Mutating a minibinder against a HIT domain-containing protein

The target was a HIT domain-containing protein from Actinomycetes.

Target sequence: MTGGECYACAREGEFERLPAYERIAADEHWRVVHAVDCALPGWLVLLPRRHLESMAELSDAEAASLGVWQVRLARALAVVTGCRKAYVAQFGEAEGFAHVHFHVVPRGEEWPVEWRGPRVFGLLGAGERAVPVERMEELAGRLAAVLGE

Starting binder sequence: QTREELMTQFYNFMSQIFGDLAYSGNKELRKQINQLKREFLEKAKTATEEELRRLLERFEEDVERVVRENQ

Predicted complex (target, then binder):
Amino acid sequence: MTGGECYACAREGEFERLPAYERIAADEHWRVVHAVDCALPGWLVLLPRRHLESMAELSDAEAASLGVWQVRLARALAVVTGCRKAYVAQFGEAEGFAHVHFHVVPRGEEWPVEWRGPRVFGLLGAGERAVPVERMEELAGRLAAVLGE
Amino acid sequence: QTREELMTQFYNFMSQIFGDLAYSGNKELRKQINQLKREFLEKAKTATEEELRRLLERFEEDVERVVRENQ
């Protein structure tokens, strides 16, 4: 897919007009956004700015910074949310959503078992429990400040 | 497949779907998927293991159809 029907690519085309939570951080290759429809503040999505549908399509330059980004985000989340660890996961199965994306999820202390590990994905599809835009914008500002250091 | 295994499959499928929608602007798609989820969970309360298997297959097919139709 060339990215014409891809939401991430469409938003990338409007990068300069994106709200802060859709451009928390970015460099030549990667962009960091806050997940939408999510009950967990600080659930981040790290995606390549180029349309890729498989990790195997990453260039060496893109691949070289991937791990650095994941660690930088985990550190920023520890500072901003107080989490002791972050989960990192990548899938991309639904038709039309194959643009590569990595979840970076702050794992809170003393979470009940139903929120741990893969079960954390139950915090997506939150509806009225979703983190409101105002909170995502606040978090984006704090995360961007930490990541700029 | 036991009831526990089938419900695990359901939650794994839902996790995959909402994980892919974590950066998406399609609110109508999410609303439809959440409706399918609620209907499945309600019927699952009284389903036998065989009925649950069939419900899950239909649910997964319906979600994939809705995702495709809302592209």

All structures and outcomes here came from computer predictions, and none was measured in an assay.

1. The first variant changed R to H at position 68, in the binder's third helix, where the arginine only grazed target E95. Computed binding stayed level with that of the starting design. The histidine formed a hydrogen bond to E95, and binder Q71 gained packing against the same residue, but these additions apparently counted for little. The starting design remained the reference, the running best on which each new variant was built.

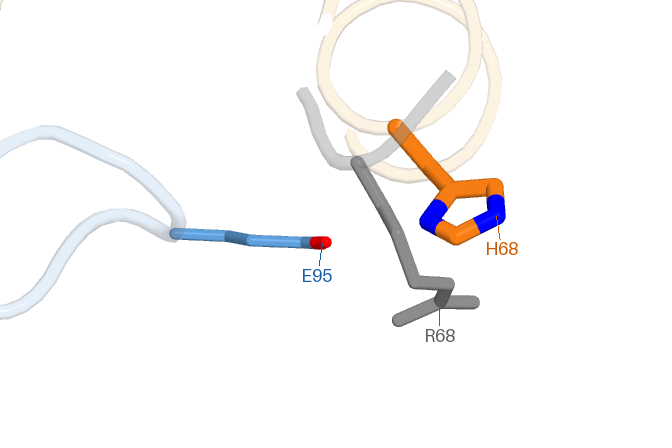
R to H at position 68 beside target E95, with the old side chain in gray, the new one in orange and the target in blue. In every panel, a dashed line is a polar contact in that particular model; only those that persist from model to model count as bonds in the text.

2. The mutation N to M at position 26 fell in the loop after the binder's first helix, where the asparagine had no consistent contact with the target. Computed binding went up, and this variant became the reference. M26 packed against target F97, which binder L29 no longer touched. Along the first helix, Y11 gained contacts with target R119 and G122, and M14 with target F121. A flexible nonpolar side chain suits an aromatic neighbor, though the benefit may have depended on this particular arrangement of the interface.

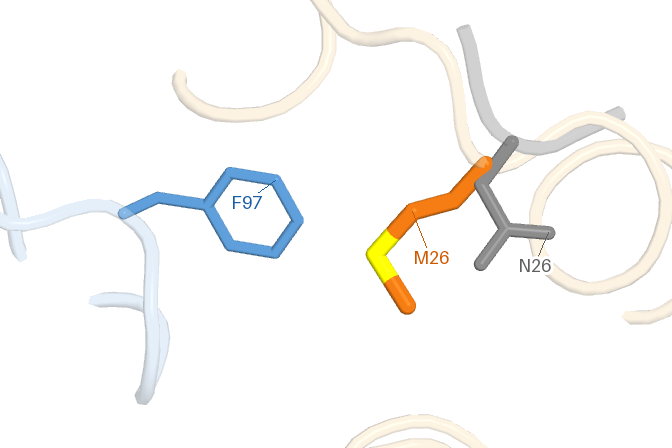
N to M at position 26, shown with target F97.

3. In the first helix, S to G at position 15 removed a small side chain that rested against target F91 and F121. This was predicted to diminish binding sharply. Glycine kept only a glancing contact with F121, and the contacts of binder Y11 and M14 disappeared, although L29 returned to target F97. The serine probably filled a small space that helped seat the helix, and glycine's flexibility may have added to the cost.

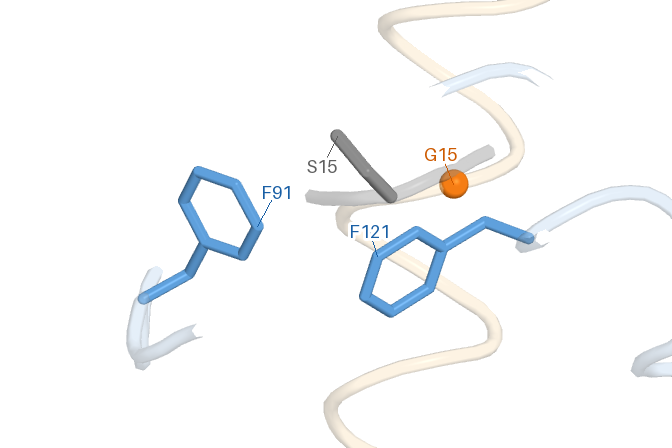
S to G at position 15, shown with target F91 and F121.

4. One helical turn earlier, N to G at position 12 replaced an asparagine that just brushed target P118. The mutation was predicted to boost binding, and G12 joined M26 in the reference. Glycine made no lasting contact with the target, and nothing else at the interface changed, so the contacts did not explain the gain.

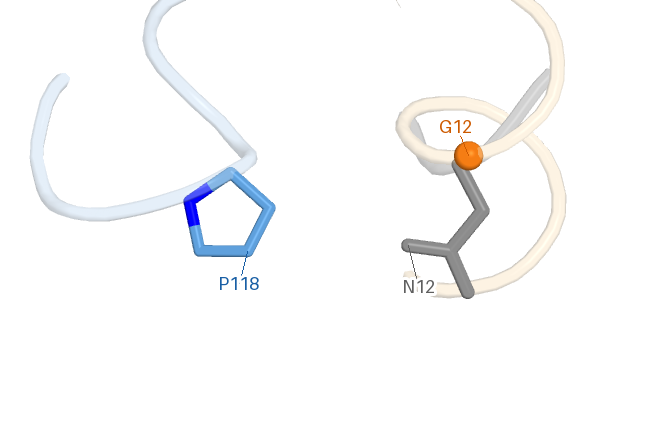
N to G at position 12, shown with target P118.

5. Binder Y11, also in the first helix, lay against target R119 and G122. With Y to K at position 11, computed binding fell steeply. The lysine found no stable partner, and binder M14, S15 and D20 lost packing against target F121, F91 and F97, respectively. Meanwhile, binder L29 and V67 reached target F97, and Q71 reached target G96. Replacing a broad ring with a flexible, charged chain seemed to shift how the whole binder sat.

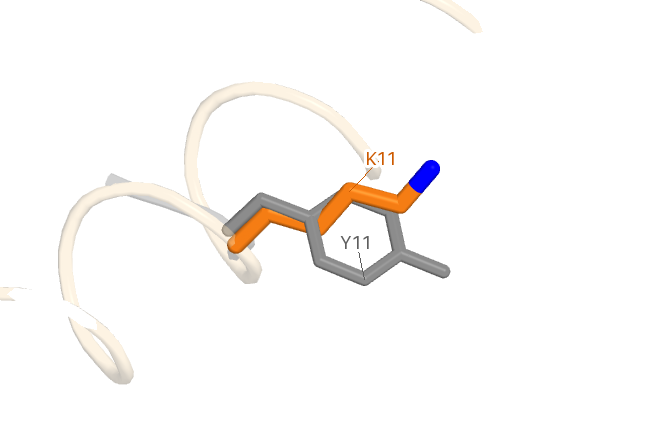
Y to K at position 11, with the old binder laid onto the new pose.

6. The mutation D to E at position 20 lengthened an acidic side chain in the first helix by one carbon. The aspartate hydrogen-bonded to the backbone of target G92, E93 and A94 and to H101, and it packed against G92, A94, F97 and H101. Computed binding went down by a wide margin. Glutamate kept most of these contacts but lost the bond to A94 and the packing against H101. Since the charge was unchanged, this target loop probably required the shorter reach of aspartate.

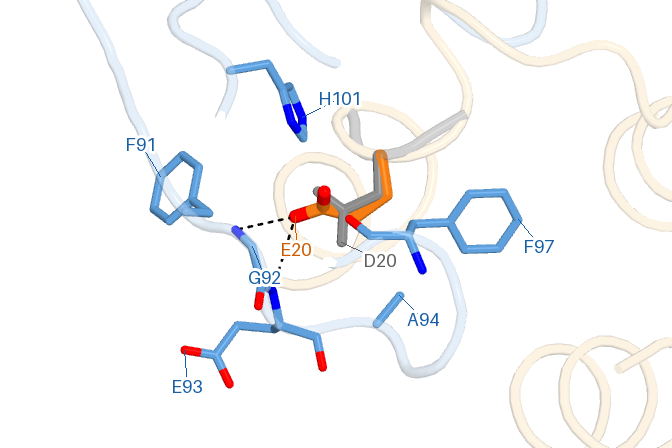
D to E at position 20, among target F91, G92, E93, A94, F97 and H101.

7. In the second helix, N to I at position 34 replaced a residue that hydrogen-bonded to target D37 and touched G125. A large loss of binding was predicted. Isoleucine contacted target G125 and G127 but could not bond to D37, and binder M14 came away from target F121. Extra nonpolar contact was apparently a poor trade for a polar partner to that carboxylate.

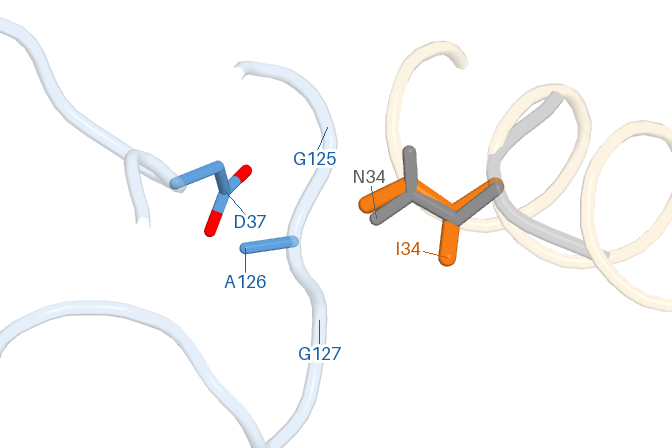
N to I at position 34, near target D37, G125, A126 and G127.

8. The mutation Y to E at position 11 put an acid in place of the tyrosine that leaned on target R119 and G122. Computed binding dropped far below that of the reference, which kept its tyrosine. Glutamate had no persistent target contact, and the gains and losses elsewhere matched those seen with lysine. Because opposite charges behaved alike, losing the large, uncharged ring was a likelier cause than the sign of the charge.

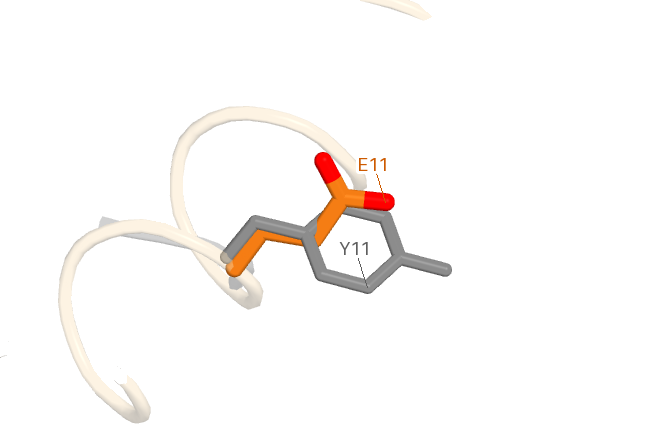
Y to E at position 11, with the old binder superimposed on the new pose.

9. Binder R30, in the second helix, packed against target D37 and formed a salt bridge with it. Changing R to H at position 30 raised computed binding, and the reference now carried G12, M26 and H30. Histidine kept the packing and made a hydrogen bond to D37. Binder Y23 gained contacts with target V45, F97 and H101, while Y11 and M14 lost theirs around target R119, F121 and G122. The shorter side chain may have let Y23 settle further in, outweighing those losses. The contacts of Y11 were evidently not needed in every arrangement.

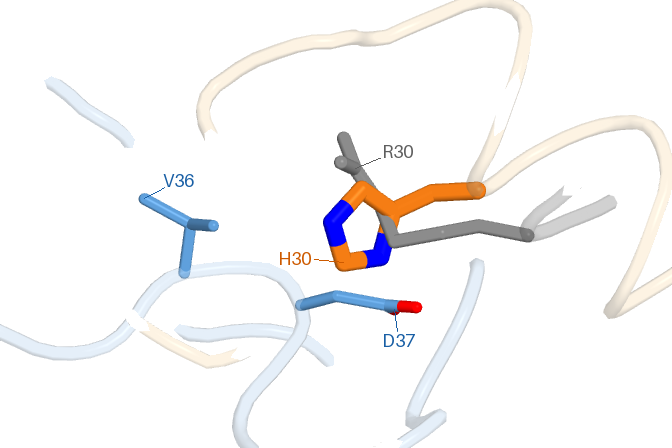
R to H at position 30, shown with target V36 and D37.

10. The mutation R to K at position 68 exchanged one positive side chain for another in the third helix, where the arginine now lay against target E95. Predicted binding was essentially unchanged, and R68 stayed. Lysine packed against E95 in the same way. Together with the earlier histidine variant, this suggested that the position had no special need for arginine.

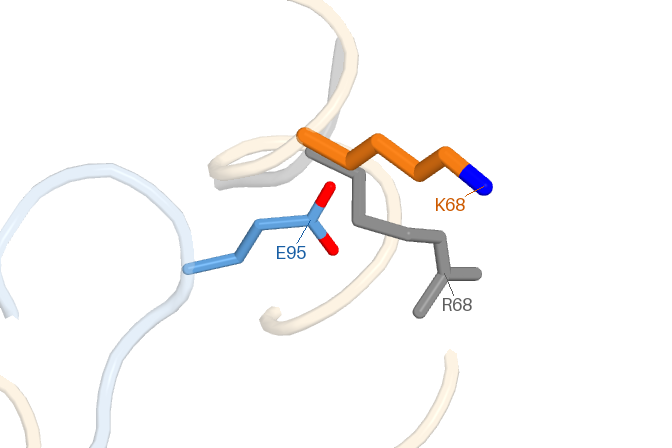
R to K at position 68, beside target E95.

11. In the first helix, F to H at position 18 altered the ring that covered target L124 and G125. Computed binding held steady, so the reference kept F18. Histidine touched the same two residues, and binder Y23 gained a hydrogen bond to the backbone of target F97. A smaller, more polar ring seemed to cover this stretch of target loop about as well as phenylalanine did.

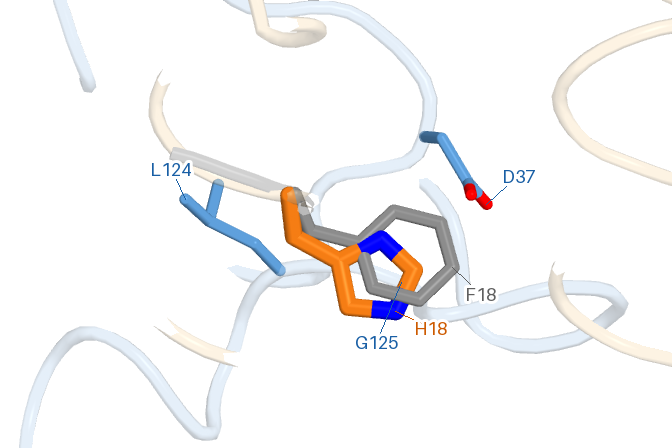
F to H at position 18, near target D37, L124 and G125.

12. Binder A22, at the end of the first helix, made a hydrogen bond from its backbone to that of target V36. The mutation A to Y at position 22 was predicted to diminish binding greatly. The backbone bond survived, and tyrosine added packing against target V33, V45 and H101. However, binder Y23 lost target L47, and S24 lost target F97. The bulky ring probably won its contacts by disturbing the fit of its neighbors.

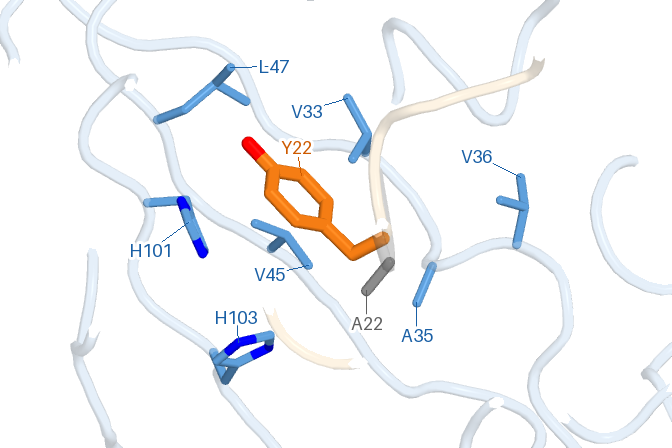
A to Y at position 22, among target V33, V36, V45, L47 and H101.

13. The mutation M to N at position 26 restored the starting residue in the binder's loop, where the methionine by now rested on target Y7 instead of F97. Computed binding showed no clear change, and M26 was retained. The asparagine only skimmed Y7. Methionine's earlier advantage thus appeared to depend on context, having faded once G12 and H30 were present.

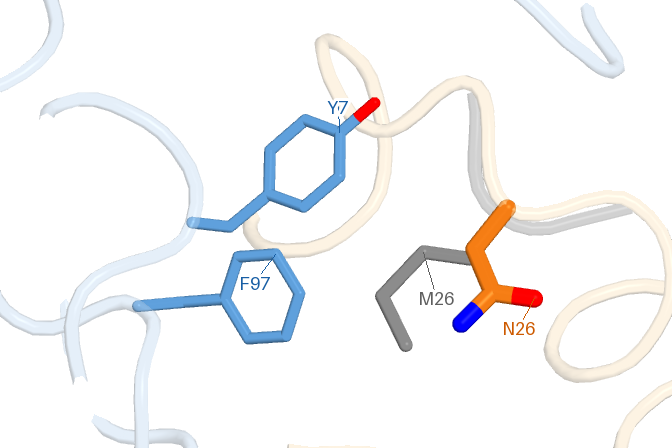
M to N at position 26, shown with target Y7 and F97.

14. In the first helix, L to W at position 21 enlarged a side chain that packed against target F97. Computed binding went down heavily. Tryptophan still touched F97, but binder L29 and V67 no longer did, and binder D20 lost its hydrogen bond to target H101. The large indole likely disrupted a group of smaller nonpolar side chains that had shared the F97 ring.

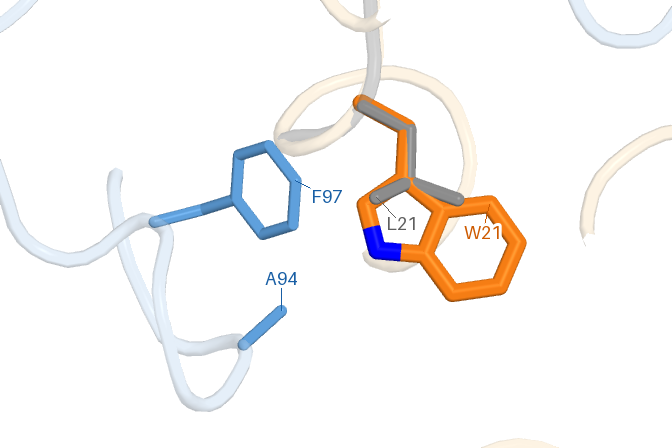
L to W at position 21, beside target A94 and F97.

15. The mutation A to T at position 22 introduced a branched side chain where the binder's alanine had its backbone bond to target V36. The result was a steep fall in predicted binding. Threonine kept that bond and touched target A35, H103 and L124, while binder Y23 bonded to the backbone of target F97. Two hydrogen bonds were lost, from the binder's G19 backbone to target H103 and from D20 to target H101. As with tyrosine, added bulk seemed to push neighboring residues out of place.

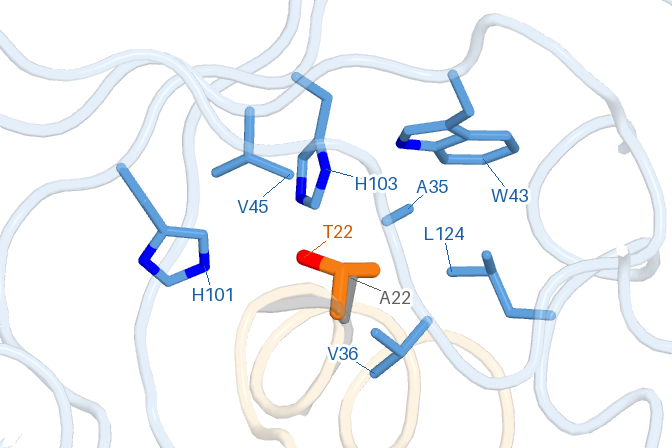
A to T at position 22, among target A35, V36, H101, H103 and L124.

16. The mutation D to N at position 20 removed the charge while keeping roughly the same size. In the current reference, the aspartate packed against target G92 and A94 and hydrogen-bonded to H101 and the backbone of E93 and A94. Computed binding went down. Asparagine made only faint contacts, and binder R68 left target E95, although the G19 backbone gained a bond to target H101. Read alongside the glutamate variant, this suggested that the site needed both a carboxylate to accept hydrogen bonds and a short chain to position it.

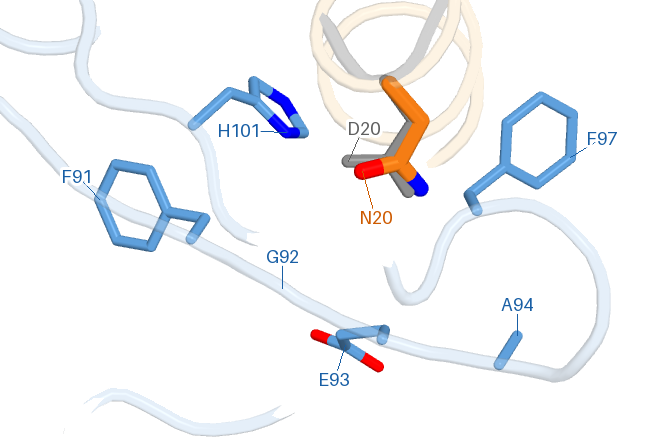
D to N at position 20, among target F91, G92, E93, A94, F97 and H101.

17. The mutation L to F at position 21 placed an aromatic ring where the binder's leucine met target F97. It was predicted to diminish binding, though less severely than tryptophan, and L21 stayed. Phenylalanine kept the F97 contact, but binder D20 lost its bond to target H101, V67 lost F97, and R68 lost target E95. Both aromatic replacements probably took up too much room for the surrounding contacts to hold.

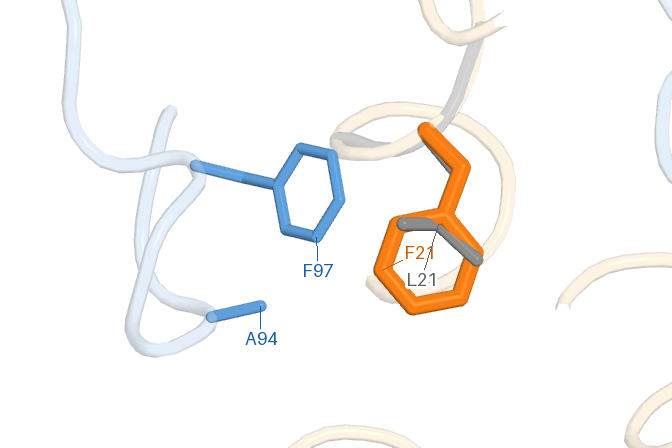
L to F at position 21, beside target A94 and F97.

The best design overall was variant 9, which combined N to G at position 12, N to M at position 26 and R to H at position 30. Its computed binding was far above that of the starting design, and its interface was predicted with confidence.

Final binder sequence: QTREELMTQFYGFMSQIFGDLAYSGMKELHKQINQLKREFLEKAKTATEEELRRLLERFEEDVERVVRENQ

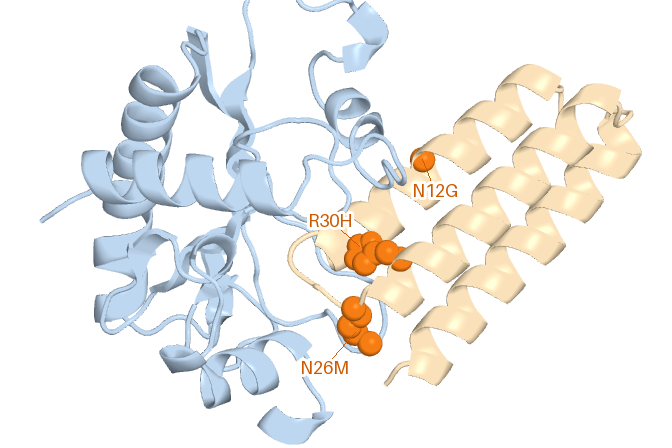
The whole final complex, with the target in pale blue, the binder in pale orange and the side chains that differ from the start as orange spheres.

The predictions favored a binder that fitted the end of its first helix closely against the target. That meant aspartate at position 20 for target H101 and the loop from G92 to A94, and leucine at 21, sharing target F97 with binder L29 and V67. Alanine suited position 22, where the backbone bonded to target V36, close to the bond from binder G19 to target H103. Binder Y23 was never mutated, but its ring made broad contact with target Y7, A8, V45, L47, F97 and H101.

Around this core, the predictions favored hydrogen-bonding partners for target D37, with histidine over arginine at binder position 30 and asparagine over isoleucine at 34. They also preferred serine to glycine at 15, tyrosine to either charged residue tried at 11 and, for unclear reasons, glycine at 12. Position 18 accepted either ring, 68 accepted arginine, lysine or histidine, and 26 eventually accepted asparagine as readily as methionine. The changes to avoid in the core were extra bulk at 21 or 22 and altered length or charge at 20, all of which lowered computed binding, even when the new side chain added contacts of its own.